# Editing a minibinder against a fascin-like protein

The target is a fascin-like domain-containing protein from Priestia aryabhattai.

Target sequence: MYYYDPYSNRYLDDSFINQRQTWRMALRGFNGKYVAAPDGGTHRQLIADRDVRDIWETFTLIQTPWEGRDRYALRTHNGTFVTADLANNGIVKADARHIGEWEIFRVHFFMWERRPRLALQADRGNGYYVSADPNKGYQLAADRPGVGEWERFGYEYF

Starting binder: KKTVDIDKVFDEISDEETERTLKEFIEKYLAELGDEVNDMSEEEIMSHVYGNMFYYLAVKQQQ

Modelled complex:
Amino acid sequence: MYYYDPYSNRYLDDSFINQRQTWRMALRGFNGKYVAAPDGGTHRQLIADRDVRDIWETFTLIQTPWEGRDRYALRTHNGTFVTADLANNGIVKADARHIGEWEIFRVHFFMWERRPRLALQADRGNGYYVSADPNKGYQLAADRPGVGEWERFGYEYF
Amino acid sequence: KKTVDIDKVFDEISDEETERTLKEFIEKYLAELGDEVNDMSEEEIMSHVYGNMFYYLAVKQQQ
């Protein structure tokens, strides 16, 4: 099976999926803070409140082209997957052991005020965008119908 | 591995180089998408282009 790899701009066989796992990513909320998955996010909601990037702020972006263009899963340092929990108002945790519908996000890349940003849409779920809501302590939930300030994330590769 | 902050990458390249790179990626991905572009909005096309361009620039800076 072949997958389109936007990083090398070519179709890759299944063996190349593992090579993408060496590229790690951190996300920053609009407040400039890193998104953390506390203890890997298995019991606690993801939250944009960290000044320093460490293990809880480390994600692997995994391309899922068989689910459509620009669809991705995010894996934590524990090897679990970021999920929009549709049974619980779209709160974002990372307790999934497999990539199912709640773990597939459509990632929108764009320029905002001359800087690169991304938005995460729970495309296979409720269709809402992930926000870092300041009224909820910057905890992440897929709860917004569009992309505004709270839904624009900065990012780093490492 | 070195951390690459995408915001800082844009601080280090000229506006002319940024424009040239964007044009190259637009032309490349329009050609590769072919008929698929008929099912894509302009925003979808540009998201795909930006995602690849931002990653390319980050990889280039790490070298």

All structures and binding effects here come from computation, not experiment.

## T3I

The binder's loop residue T3 hydrogen-bonds to target R53 and lies against R53, E156 and F158. What's the likely effect of T3I?

Likely no real change in binding. Isoleucine lacks the hydroxyl but still touches R53 and F158, so the hydrogen bond seems dispensable. The starting design remains the current lead, and only a predicted gain replaces it.

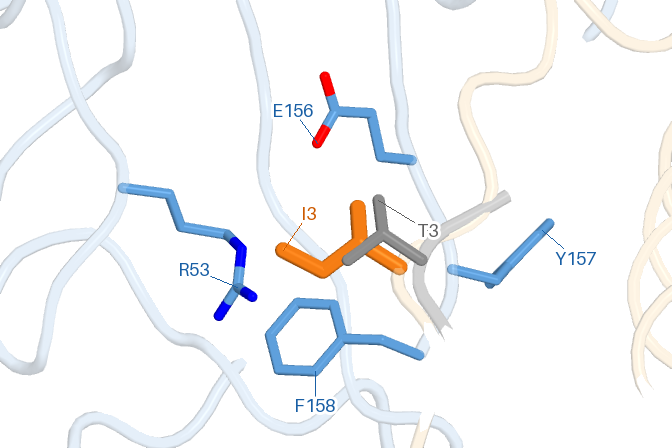
T3I beside target R53, E156 and F158, with the old side chain gray, the new one orange and target residues blue. Here and below, any dashes link polar atoms that lie close in one sampled model; the text goes by what most predictions agree on, which may be fewer bonds.

## K1T

The binder's first residue, K1, only grazes target T22. True or false: K1T should favor binding.

False; predicted binding is about the same. Threonine brushes target F158 instead, and neither side chain appears to contribute much.

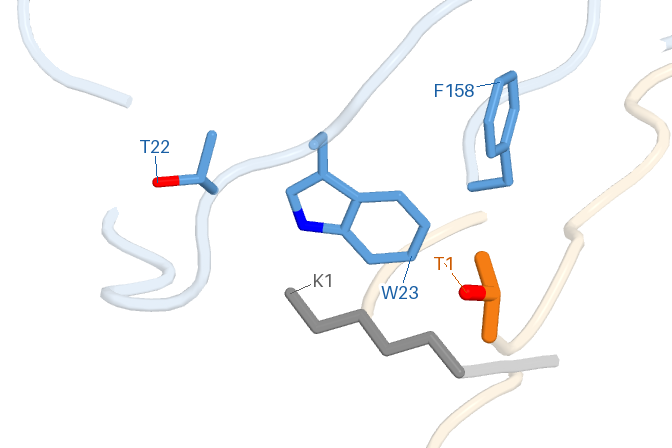
K1T near target T22, W23 and F158.

## E32D

In the binder's first helix, E32 makes faint contact with target Y4 and N9. Would you call E32D a gain or a loss for binding?

Seemingly neither; the prediction is a wash. The shorter acid has no lasting target contact, but there was probably little to lose.

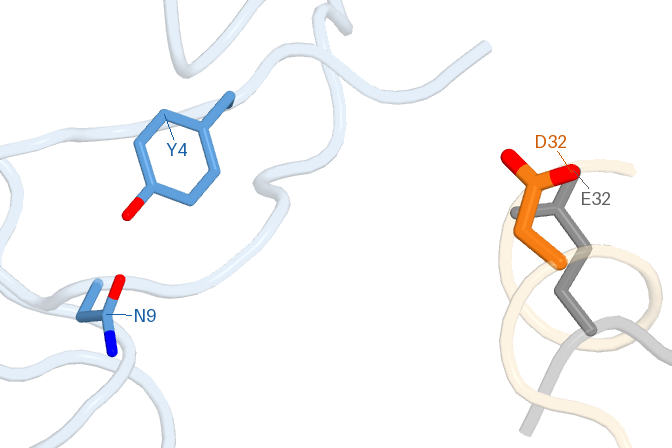
E32D near target Y4 and N9.

## D39S and S47P

Binder D39, in the second helix, skims target R69. S47, in the third, hydrogen-bonds to the backbone of target F109. Do D39S and S47P together favor binding or disfavor it?

They are predicted to disfavor it, and the candidate finds no reliable binding position. Proline cannot donate that hydrogen bond and tends to distort helices, making it the likelier culprit, though neither edit is tested alone.

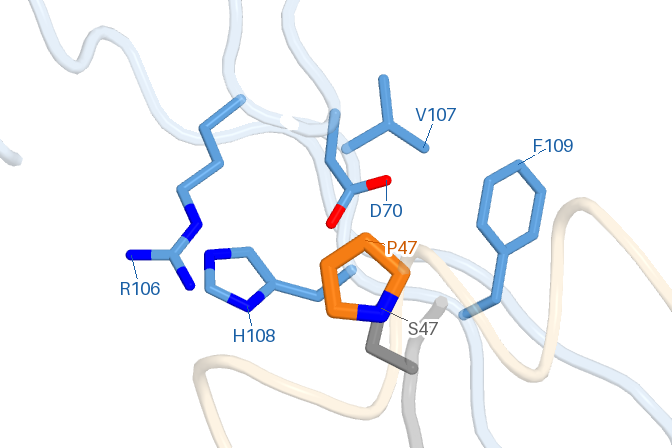
S47P, overlaid on the earlier pose, beside target R106, H108 and F109.

## Y55R

Binder Y55, in the third helix, rests against target Y7, W23 and Y157 and hydrogen-bonds to W23. What's the likely effect of Y55R?

Likely a large gain in binding. Arginine lies against target W23, Y72 and Y157 and hydrogen-bonds to Y72. Its long chain and flat, positive tip plausibly suit these electron-rich rings. This candidate becomes the current lead.

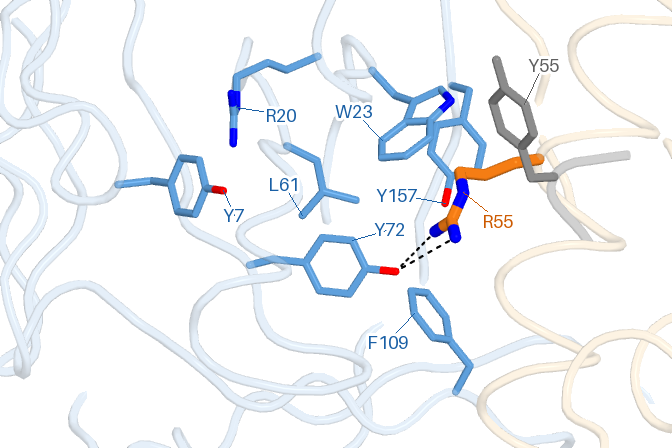
Y55R among target Y7, W23, Y72 and Y157.

## I6M

The binder's loop residue I6 nestles against target P116, Y155 and Y157. True or false: I6M should favor binding.

True, and the predicted gain is large. Methionine keeps those partners and adds a backbone hydrogen bond with Y155, while binder V9 and F10 settle onto target P116. A flexible, unbranched side chain may let the loop sit closer. I6M joins Y55R in the current lead.

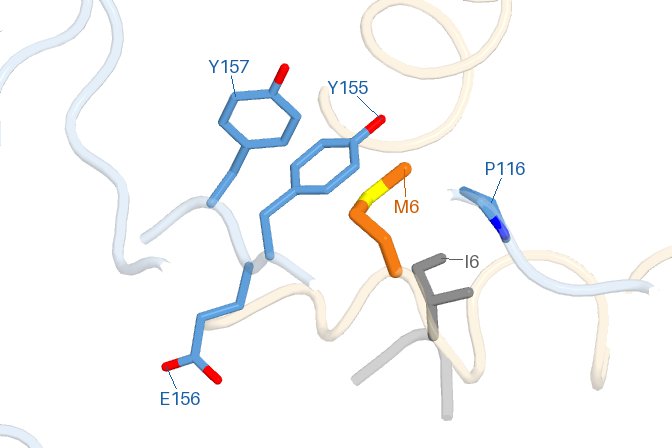
I6M against target P116, Y155 and Y157.

## Y29D

Binder Y29, in the first helix, has no persistent contact with the target. Would you expect a gain or a loss from Y29D?

A large loss in predicted binding. Aspartate makes no steady contact either, so local contacts don't explain it. Elsewhere, binder D5 and D7 lose their salt bridges to target R28. Perhaps the tyrosine supports the binder's own fold.

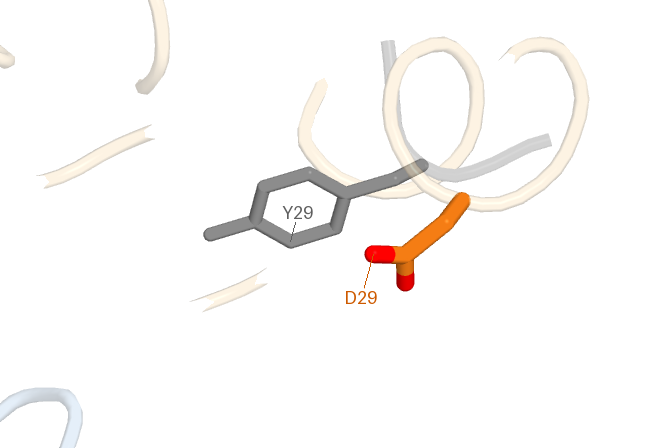
Y29D, with the old binder overlaid on the new pose and no target residue close enough to show.

## F54R

Binder F54, in the third helix, sits on target F110, M111 and P116. Does F54R favor binding or disfavor it?

It strongly disfavors predicted binding, leaving no dependable pose. This patch is nonpolar and bordered by the target's own arginines, so burying a positive charge here is probably costly.

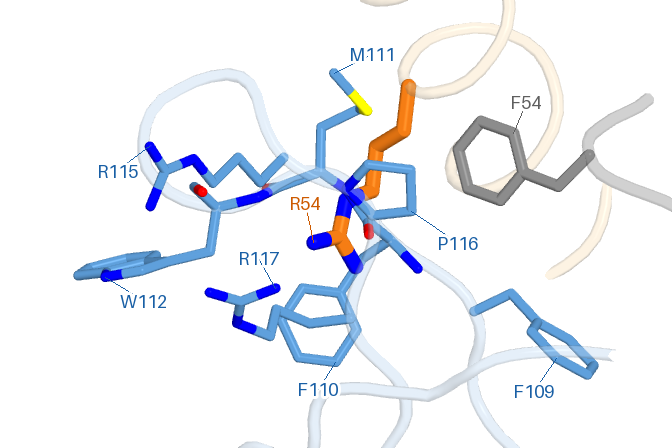
F54R, overlaid on the earlier pose, near target F110, M111, R115, P116 and R117.

## K28E and E32D

In the binder's first helix, K28 leans on target Y4, and E32 just reaches target Y3. What's the likely effect of K28E with E32D?

Likely a loss in binding. The binder shifts, and D32 forms a salt bridge with target R10, but E28 has no stable partner. E32D was neutral on the starting design, which casts suspicion on the charge reversal without proving it responsible.

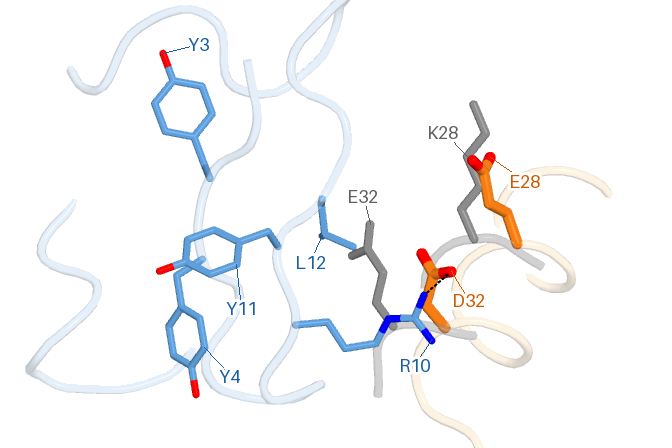
K28E and E32D near target Y3, Y4 and R10.

## E44F and G51Y

In the binder's third helix, E44 forms a salt bridge with target R106, and G51 lightly touches target F109. True or false: E44F with G51Y should favor binding.

False; the pair is predicted to weaken it. F44 moves onto target R69 and D70, and Y51 meets W23 and F109. The binder shifts, losing the salt bridge and the hydrogen bonds from H48 to target D70 and R55 to target Y72. The new rings may displace the helix, though the blame can't be divided.

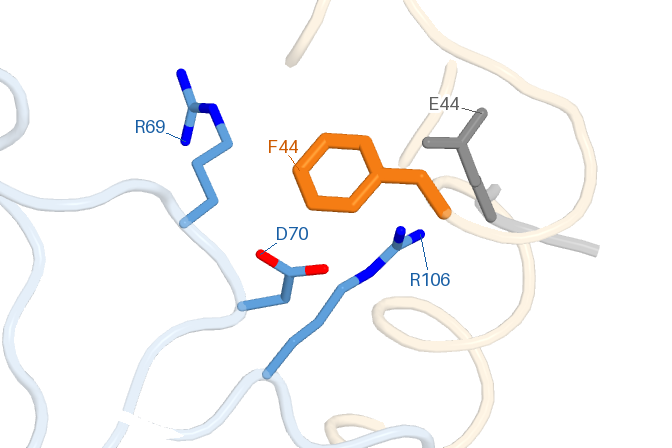
E44F beside target R69, D70 and R106.

## T3I on the current lead

Binder T3 still hydrogen-bonds to target R53 and touches E156 and F158. Is T3I a gain or a loss in this setting?

Seemingly neither, as predicted binding hardly moves. The pose shifts and isoleucine contacts all of these residues, so packing may substitute for the hydrogen bond.

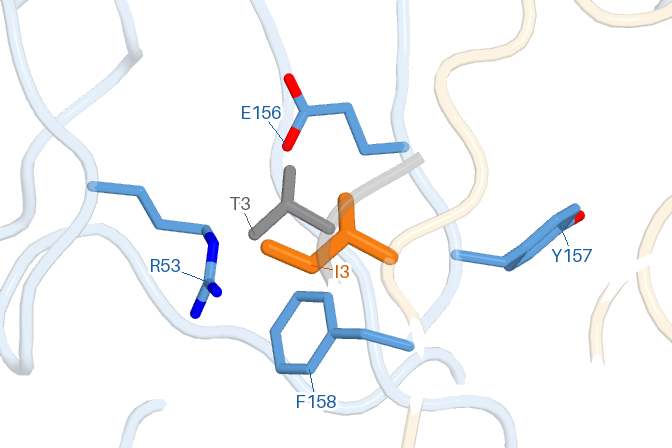
T3I beside target R53, E156 and F158.

## M6L

Binder M6 fits against target P116, Y155 and Y157, with a backbone hydrogen bond to Y155. Does M6L favor binding or disfavor it?

It sharply disfavors binding in the prediction. Leucine touches the same residues, but the pose shifts, the backbone bond disappears and binder V9 leaves P116. Isoleucine also lacked that bond, suggesting that branched side chains keep the loop from seating fully.

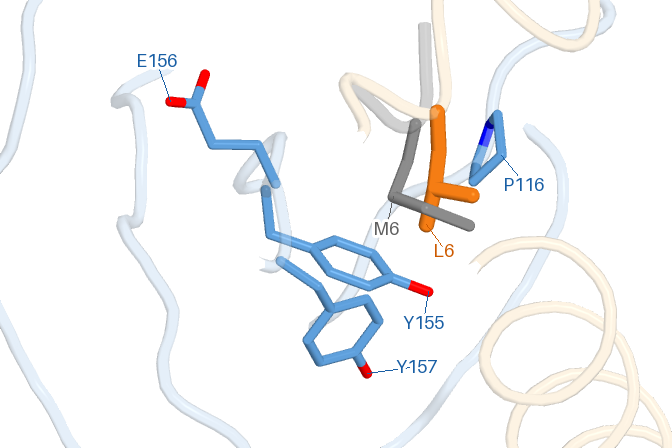
M6L against target P116, Y155 and Y157.

## D7W

The binder's loop residue D7 forms salt bridges with target R28 and R117 and touches R115. What's the likely effect of D7W?

Likely a large loss in binding. Tryptophan spreads across these arginines, P116 and G154, but cannot pair with their charges. The binder shifts and its M6 leaves target P116. Broad contact apparently cannot replace a small acid here.

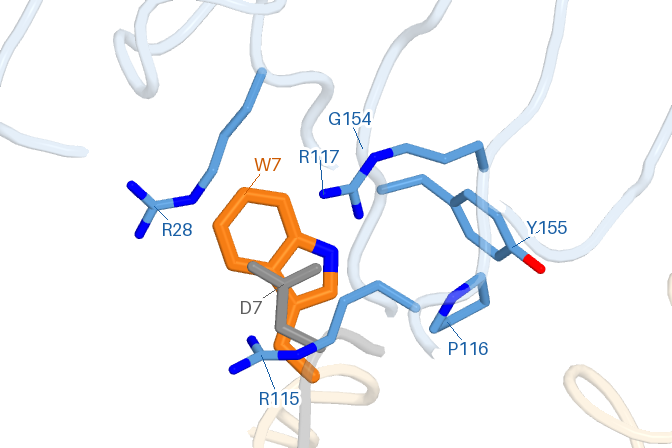
D7W among target R28, R115, P116 and R117.

## D5H

Binder D5, in the same loop, pairs with target R28 but lies near the similarly charged E156. True or false: D5H should favor binding.

False; predicted binding is essentially unchanged. Histidine hydrogen-bonds to E156, while both it and binder D7 go without a salt bridge to R28. Replacing repulsion with a hydrogen bond may offset those losses.

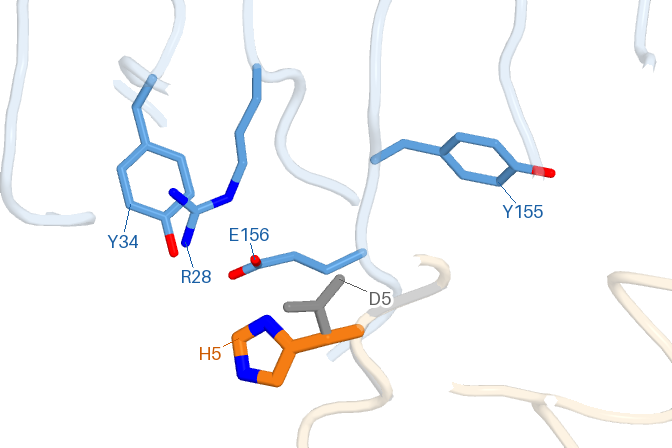
D5H near target R28 and E156.

## D5G and F25I

Binder D5 again starts between target R28 and E156, while F25, in the first helix, brushes target P6. Would you judge D5G with F25I a gain or a loss?

A large predicted loss. Glycine only skims target Y155 and E156, isoleucine has no steady contact, and the binder shifts. Since histidine is tolerated at position 5, lost charge alone seems an unlikely cause. Glycine may loosen the loop, or F25I may disturb the fold.

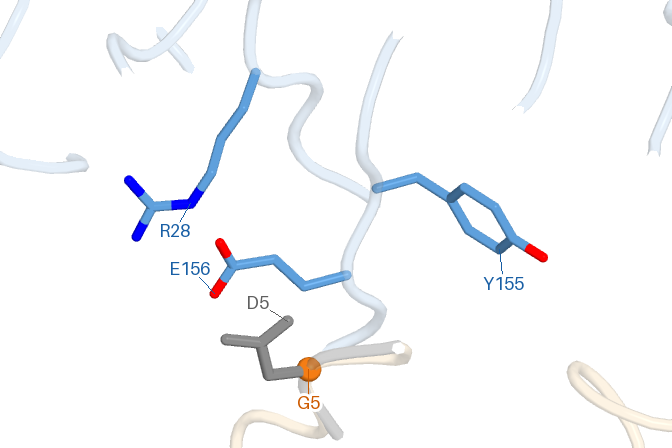
D5G near target R28, Y155 and E156.

## Y50M and N52D

In the binder's third helix, Y50 covers target F109, F110 and M111, and N52 grazes target P6. Do Y50M and N52D together favor binding or disfavor it?

They favor it, according to the prediction. Methionine keeps F109 and M111, while aspartate has no lasting target contact. A pliable side chain might fit this nonpolar patch better, but the contacts don't explain the gain, and neither edit can take sole credit. Both enter the current lead.

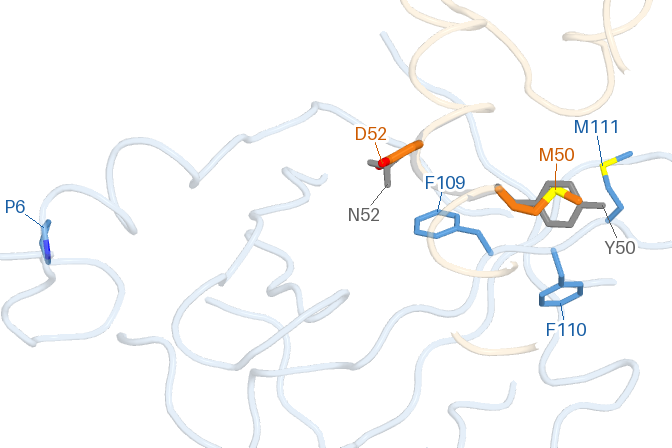
Y50M and N52D near target P6, F109, F110 and M111.

## F10V and F54M

The binder's loop residue F10 contacts target M111 and P116, and F54 spans these plus F109 and F110. What's the likely effect of F10V with F54M?

Likely a loss in binding. Valine retains its partners, but methionine keeps only P116. Reduced cover of the nonpolar patch is a plausible cause, though either edit could contribute. The current lead stands.

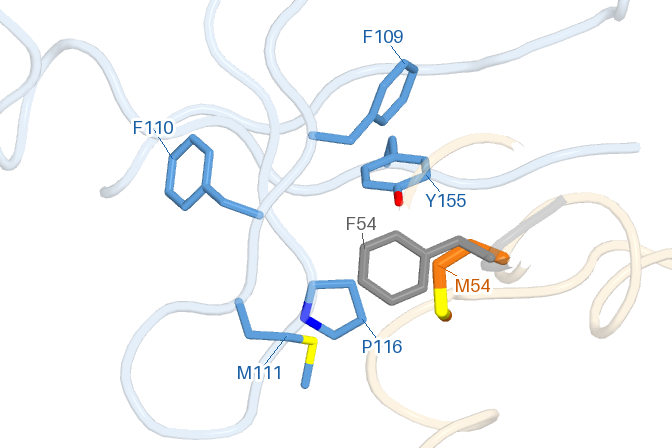
F54M beside target F109, F110, M111 and P116.

## The final design

The best design carries I6M, Y50M, N52D and Y55R. It is predicted to bind far better than the start, with a confidently modelled interface.

Final binder: KKTVDMDKVFDEISDEETERTLKEFIEKYLAELGDEVNDMSEEEIMSHVMGDMFRYLAVKQQQ

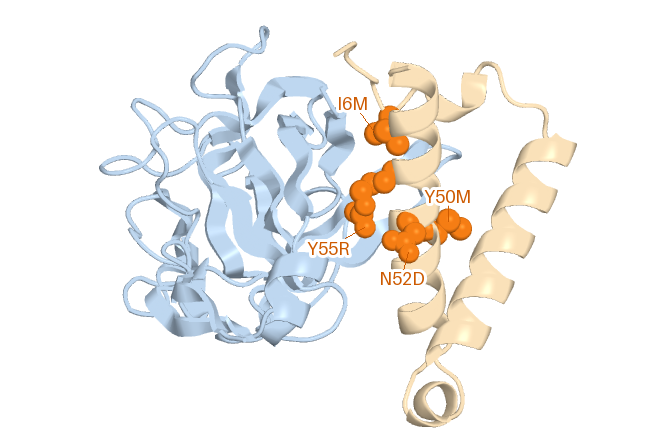
The final complex, with the target pale blue, the binder pale orange and the edited side chains as orange spheres.

## What this target wants

The predictions favor nonpolar cover for target F109, F110, M111 and P116, supplied by binder F54 with F10 and M50. They favor arginine at binder position 55, among target W23, Y72 and Y157. Position 6 does best with unbranched methionine, in a loop whose backbone bonds to target Y155 and Y157.

Acids at binder positions 7 and 44 complement target R117 and R106, respectively, and S47 bonds to the backbone of target F109. Y29 is worth keeping, and it hydrogen-bonds to target R69 in the final model. Binder positions 1, 3, 5 and 32 each tolerate the single edits tried.

The predictions argue against branching at binder position 6, tryptophan at 7, aspartate at 29 and arginine at 54. With less certainty, because these came in paired edits, they also discourage glycine at 5, glutamate at 28, proline at 47, rings at 44 and 51, and removing the rings at 10, 25 and 54.